# Nanobody mutations against a bacterial Rrf2 family transcriptional regulator

Target sequence: MLSITSQYALRALSHLARQTEGAVLGRDLAESVEIPANYLSKVLLVLRNAGLVDTTRGSGGGYRLRRPADEIRLIDVVELFEEISPGPHASLFEY

Starting nanobody, with residues numbered sequentially along the chain: DVQLVESGGGLVQPGGSLRLSCAASESLASIRVMAWYRQGPGEQRELVAVIFSSGSTNYADSVKGRFTISRDNAKNMVYLLMSNLRPEDTAVYYCNRFNRTPWGQGTQVTVSS

Computed backbone of the complex, before any changes:
Amino acid sequence: MLSITSQYALRALSHLARQTEGAVLGRDLAESVEIPANYLSKVLLVLRNAGLVDTTRGSGGGYRLRRPADEIRLIDVVELFEEISPGPHASLFEY
Amino acid sequence: DVQLVESGGGLVQPGGSLRLSCAASESLASIRVMAWYRQGPGEQRELVAVIFSSGSTNYADSVKGRFTISRDNAKNMVYLLMSNLRPEDTAVYYCNRFNRTPWGQGTQVTVSS
């Protein structure tokens, strides 16, 4: 099961992927995807820093995907928010 | 919990190239998202490049087309190949897991004629 943070990230990205024109304001995005606005802003910051979303010009500007949605892999998003679990007997995998 | 040691910095002429290295104390196969950052004189630390376990990469606009991040999980190494260096690339460069602390000592890159 994905963490709630990963689910929020995927929900936000899915919504942005369906937008055909312009950027989406953060508050409109939070409302549309039903994610608390302050939590969503933290998620979006991570996605922006990872190069998956961009912001538009101006204060209070919006968000958009930095690359086409079909170039964003599910695993790349999950890796930003999921903790890495060590494999069984890490020494066996270090040969 | 992971120790990361940067190396490969130095003094280089504008237009030159350097390859920075980042050695990890644990297997990179278990460390999914790795990144290079830099901090110039009097500036805040900024993200330079990100590499995912899938091999996907992203770059700051200021370095796109000039820098290449790569990883070698078998050797537990992450690299930053810097080409066409400019004086504004002068900084201490840090390797880390994406969005994590603490920071290592970094490696100094100085681009000066």

All structures and binding outcomes here come from computation, not measurement.

## Asn58 to Gln

Problem. Does mutating the nanobody's Asn58 to Gln leave its affinity intact?

Solution. No, predicted affinity drops sharply. In CDR2, Asn58 rests against target Ala50 and Gly51 and hydrogen-bonds to Arg67 and the Ala50 backbone. The mutant has no reliable pose, perhaps because an extra methylene pushes the amide past these partners. The starting design remains the template, the best design so far.

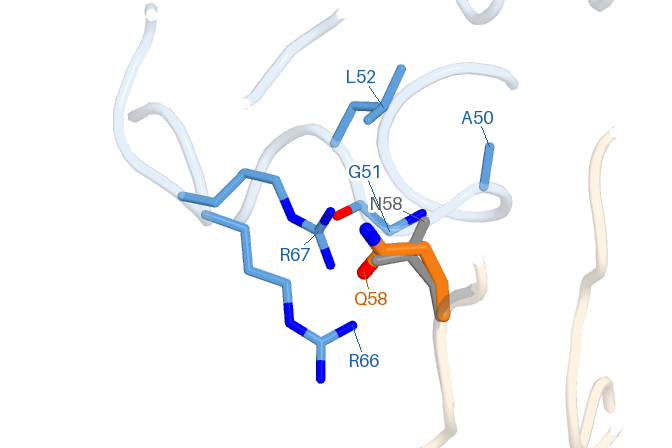
Asn58 (gray) to Gln (orange), with target Ala50, Gly51 and Arg67 in blue. The close-ups each come from a single predicted structure, whose polar contacts are dashed; the text counts only contacts that most of the models share.

## Phe98 to His

Problem. What happens to binding if we mutate Phe98 to His?

Solution. Predicted binding weakens, so Phe stays. This CDR3 ring lies against target Val46, Asn49, Ala50 and Leu80. His cannot be placed with confidence; its smaller, polar ring probably suits this mostly nonpolar patch less well.

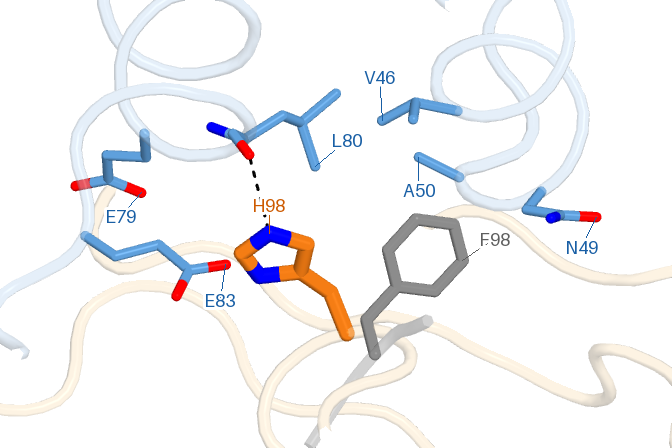
Phe98 to His, near target Val46, Asn49, Ala50 and Leu80.

## Phe52 to Tyr

Problem. True or false: Phe52 to Tyr makes the nanobody a weaker binder.

Solution. True, it is predicted to be much weaker and is discarded. Phe52, in CDR2, packs against target Asp76 and Leu80. The mutant's pose is uncertain, but the site may lack room or a partner for the added hydroxyl.

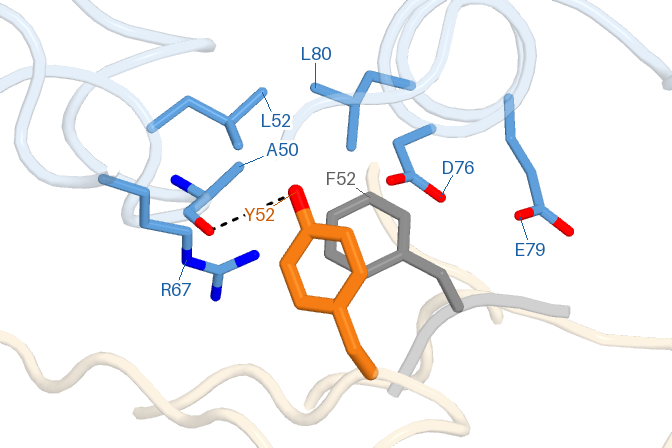
Phe52 to Tyr, near target Asp76 and Leu80.

## Ser27 to Arg

Problem. Does affinity survive mutating Ser27 to Arg?

Solution. Yes, predicted affinity is about the same, and the template stands. Neither side chain at this CDR1 position touches the target steadily. Elsewhere, the binder gains contacts with target Glu82, Glu83 and Ile84, while its Ser53 loses a backbone hydrogen bond to Glu79.

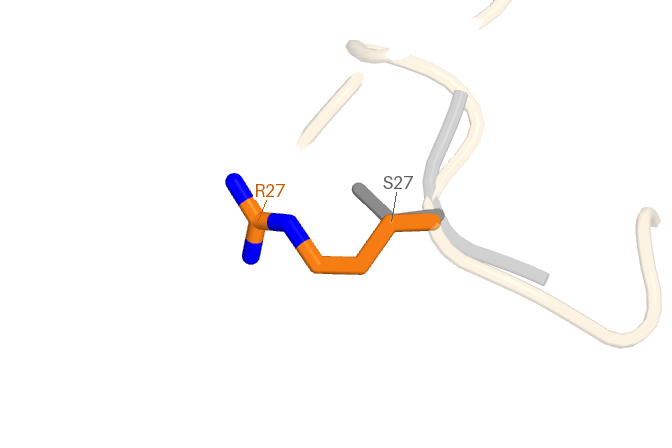
Ser27 to Arg, with no target residue close enough to draw.

## Val33 to Thr and Arg100 to Ser

Problem. How does binding respond to Val33 to Thr together with Arg100 to Ser?

Solution. It improves in the prediction, and this mutant becomes the template. Val33, in CDR1, packs against target Glu79 and Leu80. Thr has a similar shape but carries a hydroxyl, and it hydrogen-bonds to Glu79 through both side chain and backbone. Binder Phe52 also reaches Glu79, and Ser54 bonds to target Arg73. CDR3 position 100 makes no steady contact before or after. This pair alone cannot apportion the credit.

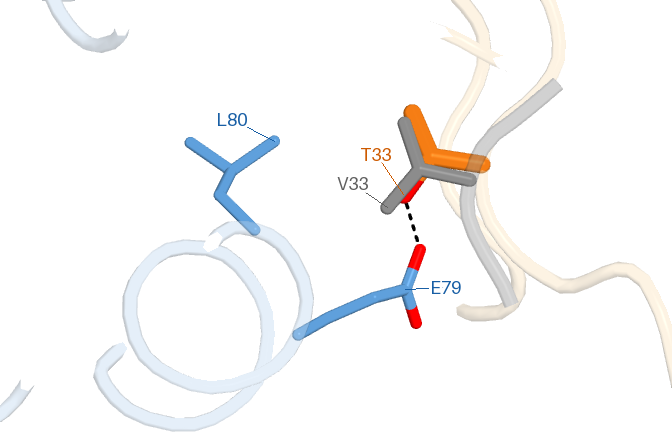
Val33 to Thr, beside target Glu79 and Leu80.

## Phe52 to Arg

Problem. True or false: Phe52 to Arg weakens binding.

Solution. True, modelled binding falls steeply, so Phe is kept. The ring touches target Asp76, Glu79 and Leu80. Two acids might seem to invite Arg, yet no dependable pose emerges, suggesting that nonpolar packing matters more here than charge pairing.

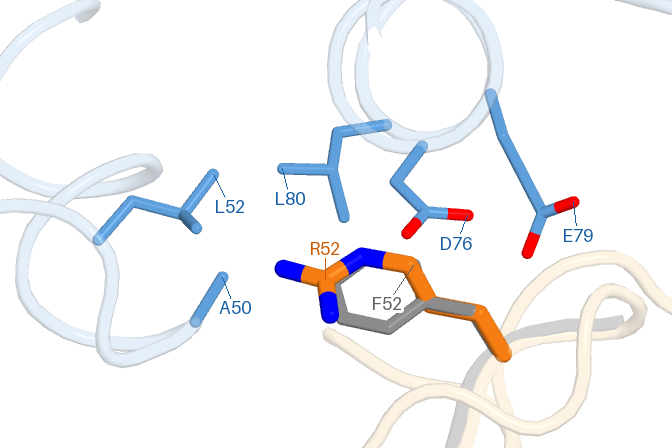
Phe52 to Arg, near target Asp76, Glu79 and Leu80.

## Thr33 to Val

Problem. Is affinity preserved when Thr33 goes back to Val?

Solution. No, computed affinity drops, and Thr stays. Val only grazes target Glu79, Leu80 and Glu83. The hydrogen bonds to Glu79 vanish, as do the contacts that binder Phe52 and Ser54 had gained. Because Ser100 is unchanged, this mutant isolates a benefit from Thr33, probably through its hydroxyl.

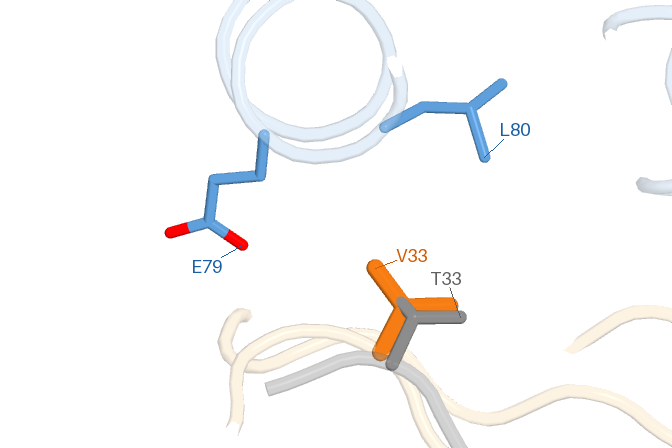
Thr33 to Val, beside target Glu79 and Leu80.

## Tyr59 to Arg

Problem. What does mutating Tyr59 to Arg do to binding?

Solution. Very little, by prediction, and the template keeps Tyr. Both versions of this CDR2 residue hydrogen-bond to target Arg66 through their backbone, which likely explains why the side chain matters so little.

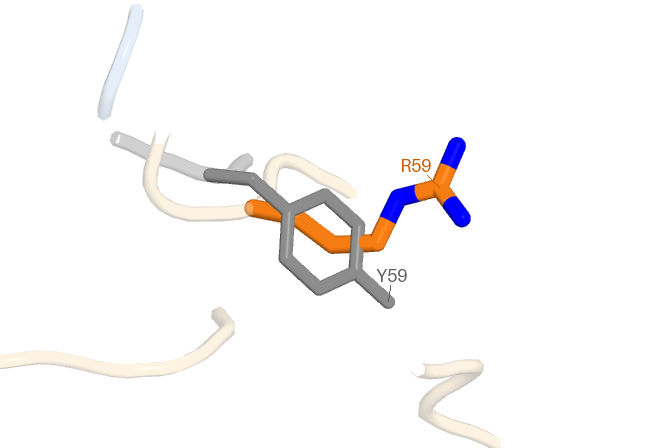
Tyr59 to Arg, with no target residue near enough to show.

## Ser53 to Val

Problem. True or false: Ser53 to Val gives a weaker binder.

Solution. False, the mutant is predicted to bind more strongly and becomes the template. Ser53, in CDR2, hydrogen-bonds to target Glu79. Val instead packs against Ile75, Asp76 and Glu79, with a backbone hydrogen bond to Asp76.

Binder Arg32 gains a salt bridge to Glu79, and Phe52 trades that residue for target Ala50 and Leu52. The improved packing apparently outweighs the lost hydrogen bonds, including those from binder Ser54 to Arg73 and Ser56 to Asp76.

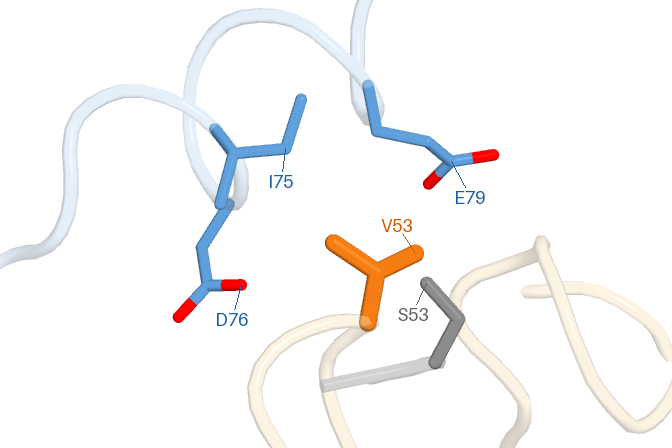
Ser53 to Val, beside target Ile75, Asp76 and Glu79.

## Val53 to His

Problem. Does Val53 to His leave affinity intact?

Solution. No, expected affinity declines, so Val is retained. The pose shifts, and a backbone hydrogen bond to target Glu79 replaces Val's packing. Despite some new contacts elsewhere, binder Arg32 loses its salt bridge and Phe52 leaves Ala50 and Leu52. A compact nonpolar group seems to fit this helix surface better than a polar ring.

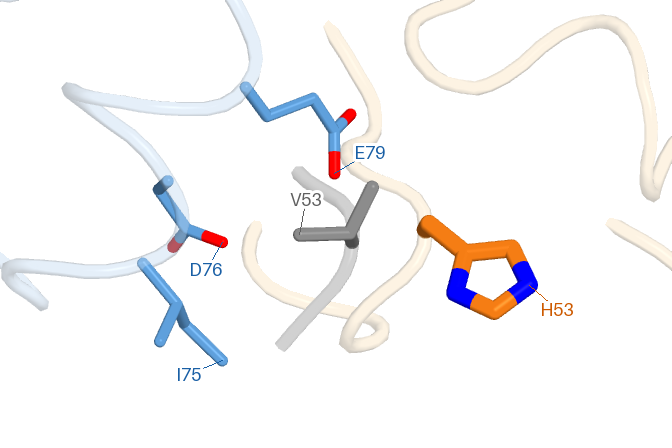
Val53 to His, beside target Ile75, Asp76 and Glu79.

## Phe52 to Trp

Problem. What happens to binding if we go with Phe52 to Trp?

Solution. Predicted binding gets far weaker, and the template is unchanged. Phe52 now nestles among target Ala50, Leu52, Asp76 and Leu80. Trp yields no trustworthy pose, plausibly because its double ring is too bulky for that space.

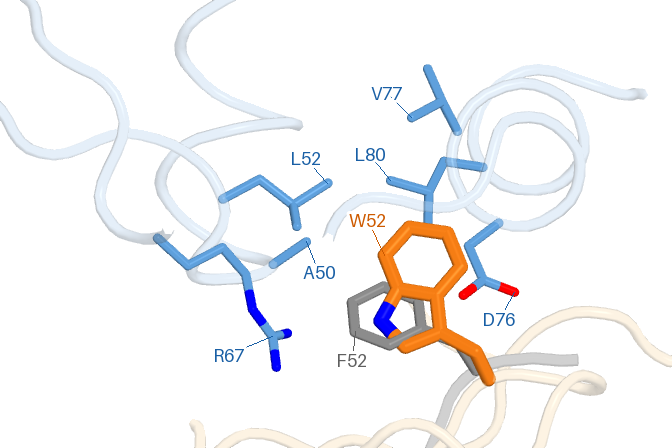
Phe52 to Trp, near target Ala50, Leu52, Asp76 and Leu80.

## Phe52 to His and Thr57 to Trp

Problem. True or false: combining Phe52 to His with Thr57 to Trp weakens binding.

Solution. True, the predicted loss is large, and neither mutation is kept. His puts a polar ring in Phe52's largely nonpolar site, while Trp adds bulk in CDR2 where Thr57 only brushes target Arg67. The pose is unresolved, and either mutation could be responsible.

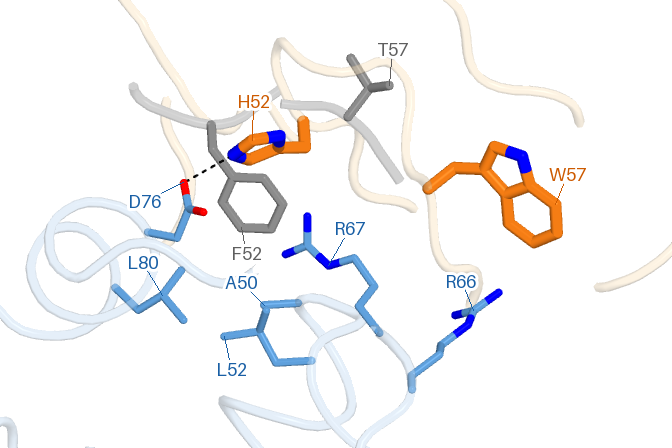
Phe52 to His and Thr57 to Trp, near target Leu52, Arg67 and Leu80.

## Phe52 to Met and Asn58 to Asp

Problem. Does affinity hold with Phe52 to Met plus Asn58 to Asp?

Solution. No, modelled affinity plunges, and both are set aside. Met is nonpolar but lacks Phe's flat, rigid ring. Asn58 hydrogen-bonds to target Arg67 and the backbone of Ala50 and Gly51; Asp might attract the arginine but cannot donate to backbone carbonyls. No convincing pose forms, and the two effects cannot be separated.

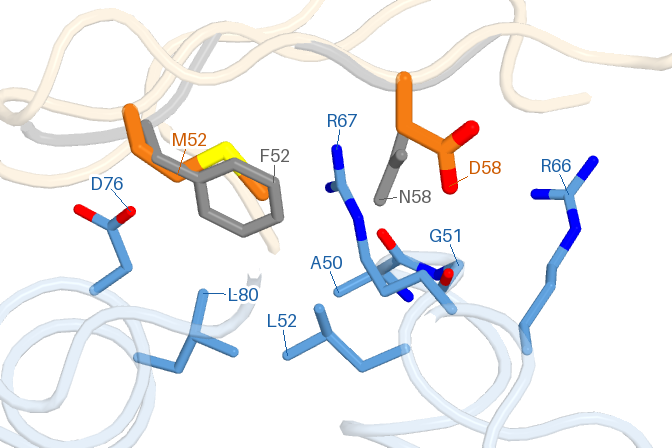
Phe52 to Met and Asn58 to Asp, near target Ala50, Gly51, Arg67 and Leu80.

## Thr33 to Val alongside Val53

Problem. What happens if Thr33 goes to Val now that the template carries Val53?

Solution. Computed binding becomes much weaker, so Thr remains. Here Thr33 hydrogen-bonds to target Glu79 and packs against Leu80, whereas the mutant has no reliable pose. The hydroxyl may matter more now that position 53 no longer hydrogen-bonds to Glu79.

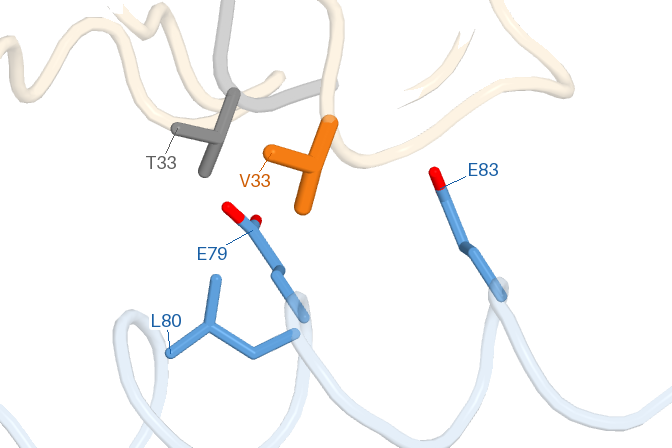
Thr33 to Val, near target Glu79, Leu80 and Glu83.

## Asn58 to Thr

Problem. True or false: Asn58 to Thr makes a weaker binder.

Solution. False, predicted binding strengthens, and the mutant becomes the template. Thr keeps the hydrogen bond to the target's Ala50 backbone and the packing on Gly51, but gives up the bonds to Gly51 and Arg67. Binder Ser56 now bonds to Arg67, and Val50 meets target Ala50. A short hydrogen-bond donor may let its neighbours settle closer.

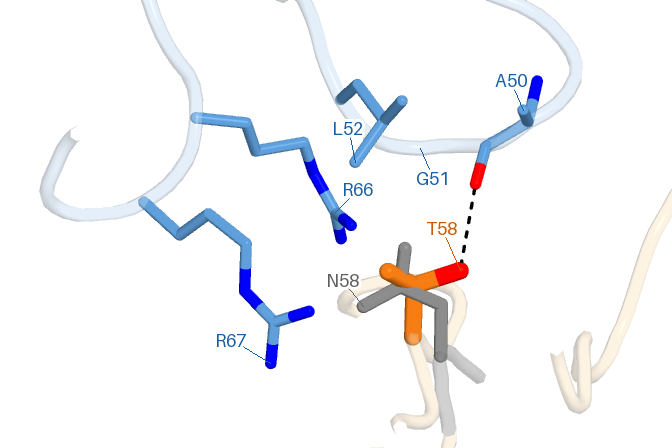
Asn58 to Thr, beside target Ala50, Gly51 and Arg67.

## Val50 to Glu and Phe98 to Tyr

Problem. Is affinity intact after Val50 to Glu together with Phe98 to Tyr?

Solution. No, predicted affinity falls sharply, and the template stands. Binder Val50, in CDR2, and Phe98 both touch target Ala50, with Phe98 also covering Val46, Asn49 and Leu80. The mutant cannot be placed confidently. Both mutations bring polar groups to a mostly nonpolar patch, so either may be at fault.

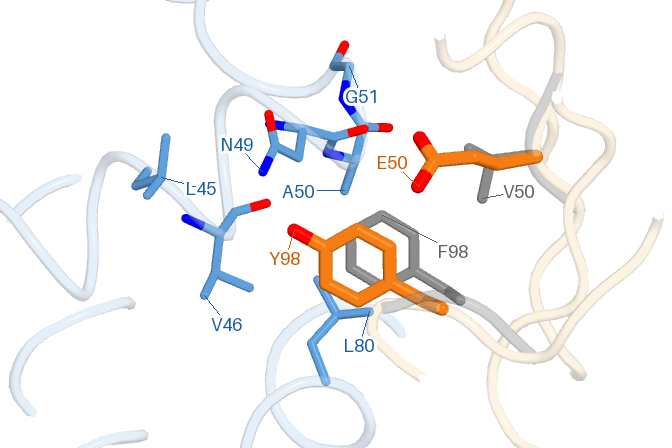
Val50 to Glu and Phe98 to Tyr, near target Val46, Asn49, Ala50 and Leu80.

## What this target wants from a binder

The best design carries Val33 to Thr, Ser53 to Val, Asn58 to Thr and Arg100 to Ser. It is predicted to bind far better than the starting nanobody, although its modelled interface is only moderately confident.

Final sequence: DVQLVESGGGLVQPGGSLRLSCAASESLASIRTMAWYRQGPGEQRELVAVIFVSGSTTYADSVKGRFTISRDNAKNMVYLLMSNLRPEDTAVYYCNRFNSTPWGQGTQVTVSS

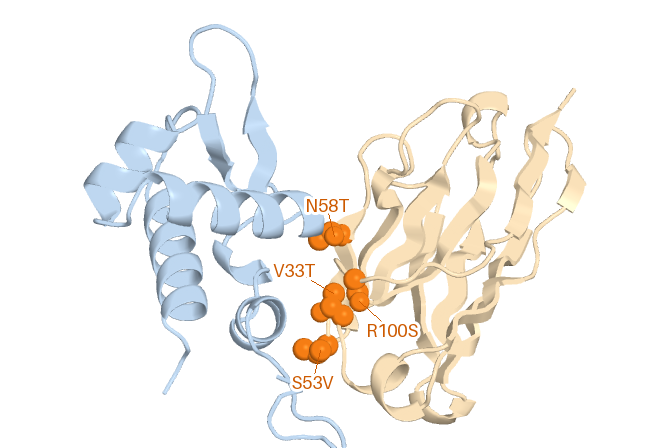
The final complex, with the target pale blue, the binder pale orange and the mutated side chains as orange spheres.

The predictions favor a nonpolar core, with binder Phe52, Phe98 and Val50 covering the target surface around Ala50 and Leu80. Beside it they favor small, branched residues: Thr33 to hydrogen-bond with Glu79, Val53 to pack against Ile75, Asp76 and Glu79, and Thr58 to bond with the Ala50 backbone.

Polar contacts complete the modelled interface. Binder Ser54 bonds to Asp76 and Ser56 to Arg67, while Asp61 and Arg97 form salt bridges with Arg66 and Glu79, respectively. None of these four binder residues is tested by mutation. Positions 27 and 59 tolerate Arg without predicted gain.

The predictions argue against larger or more polar replacements for Phe52, His at 53 or 98, Gln at 58, and removing the hydroxyl at 33.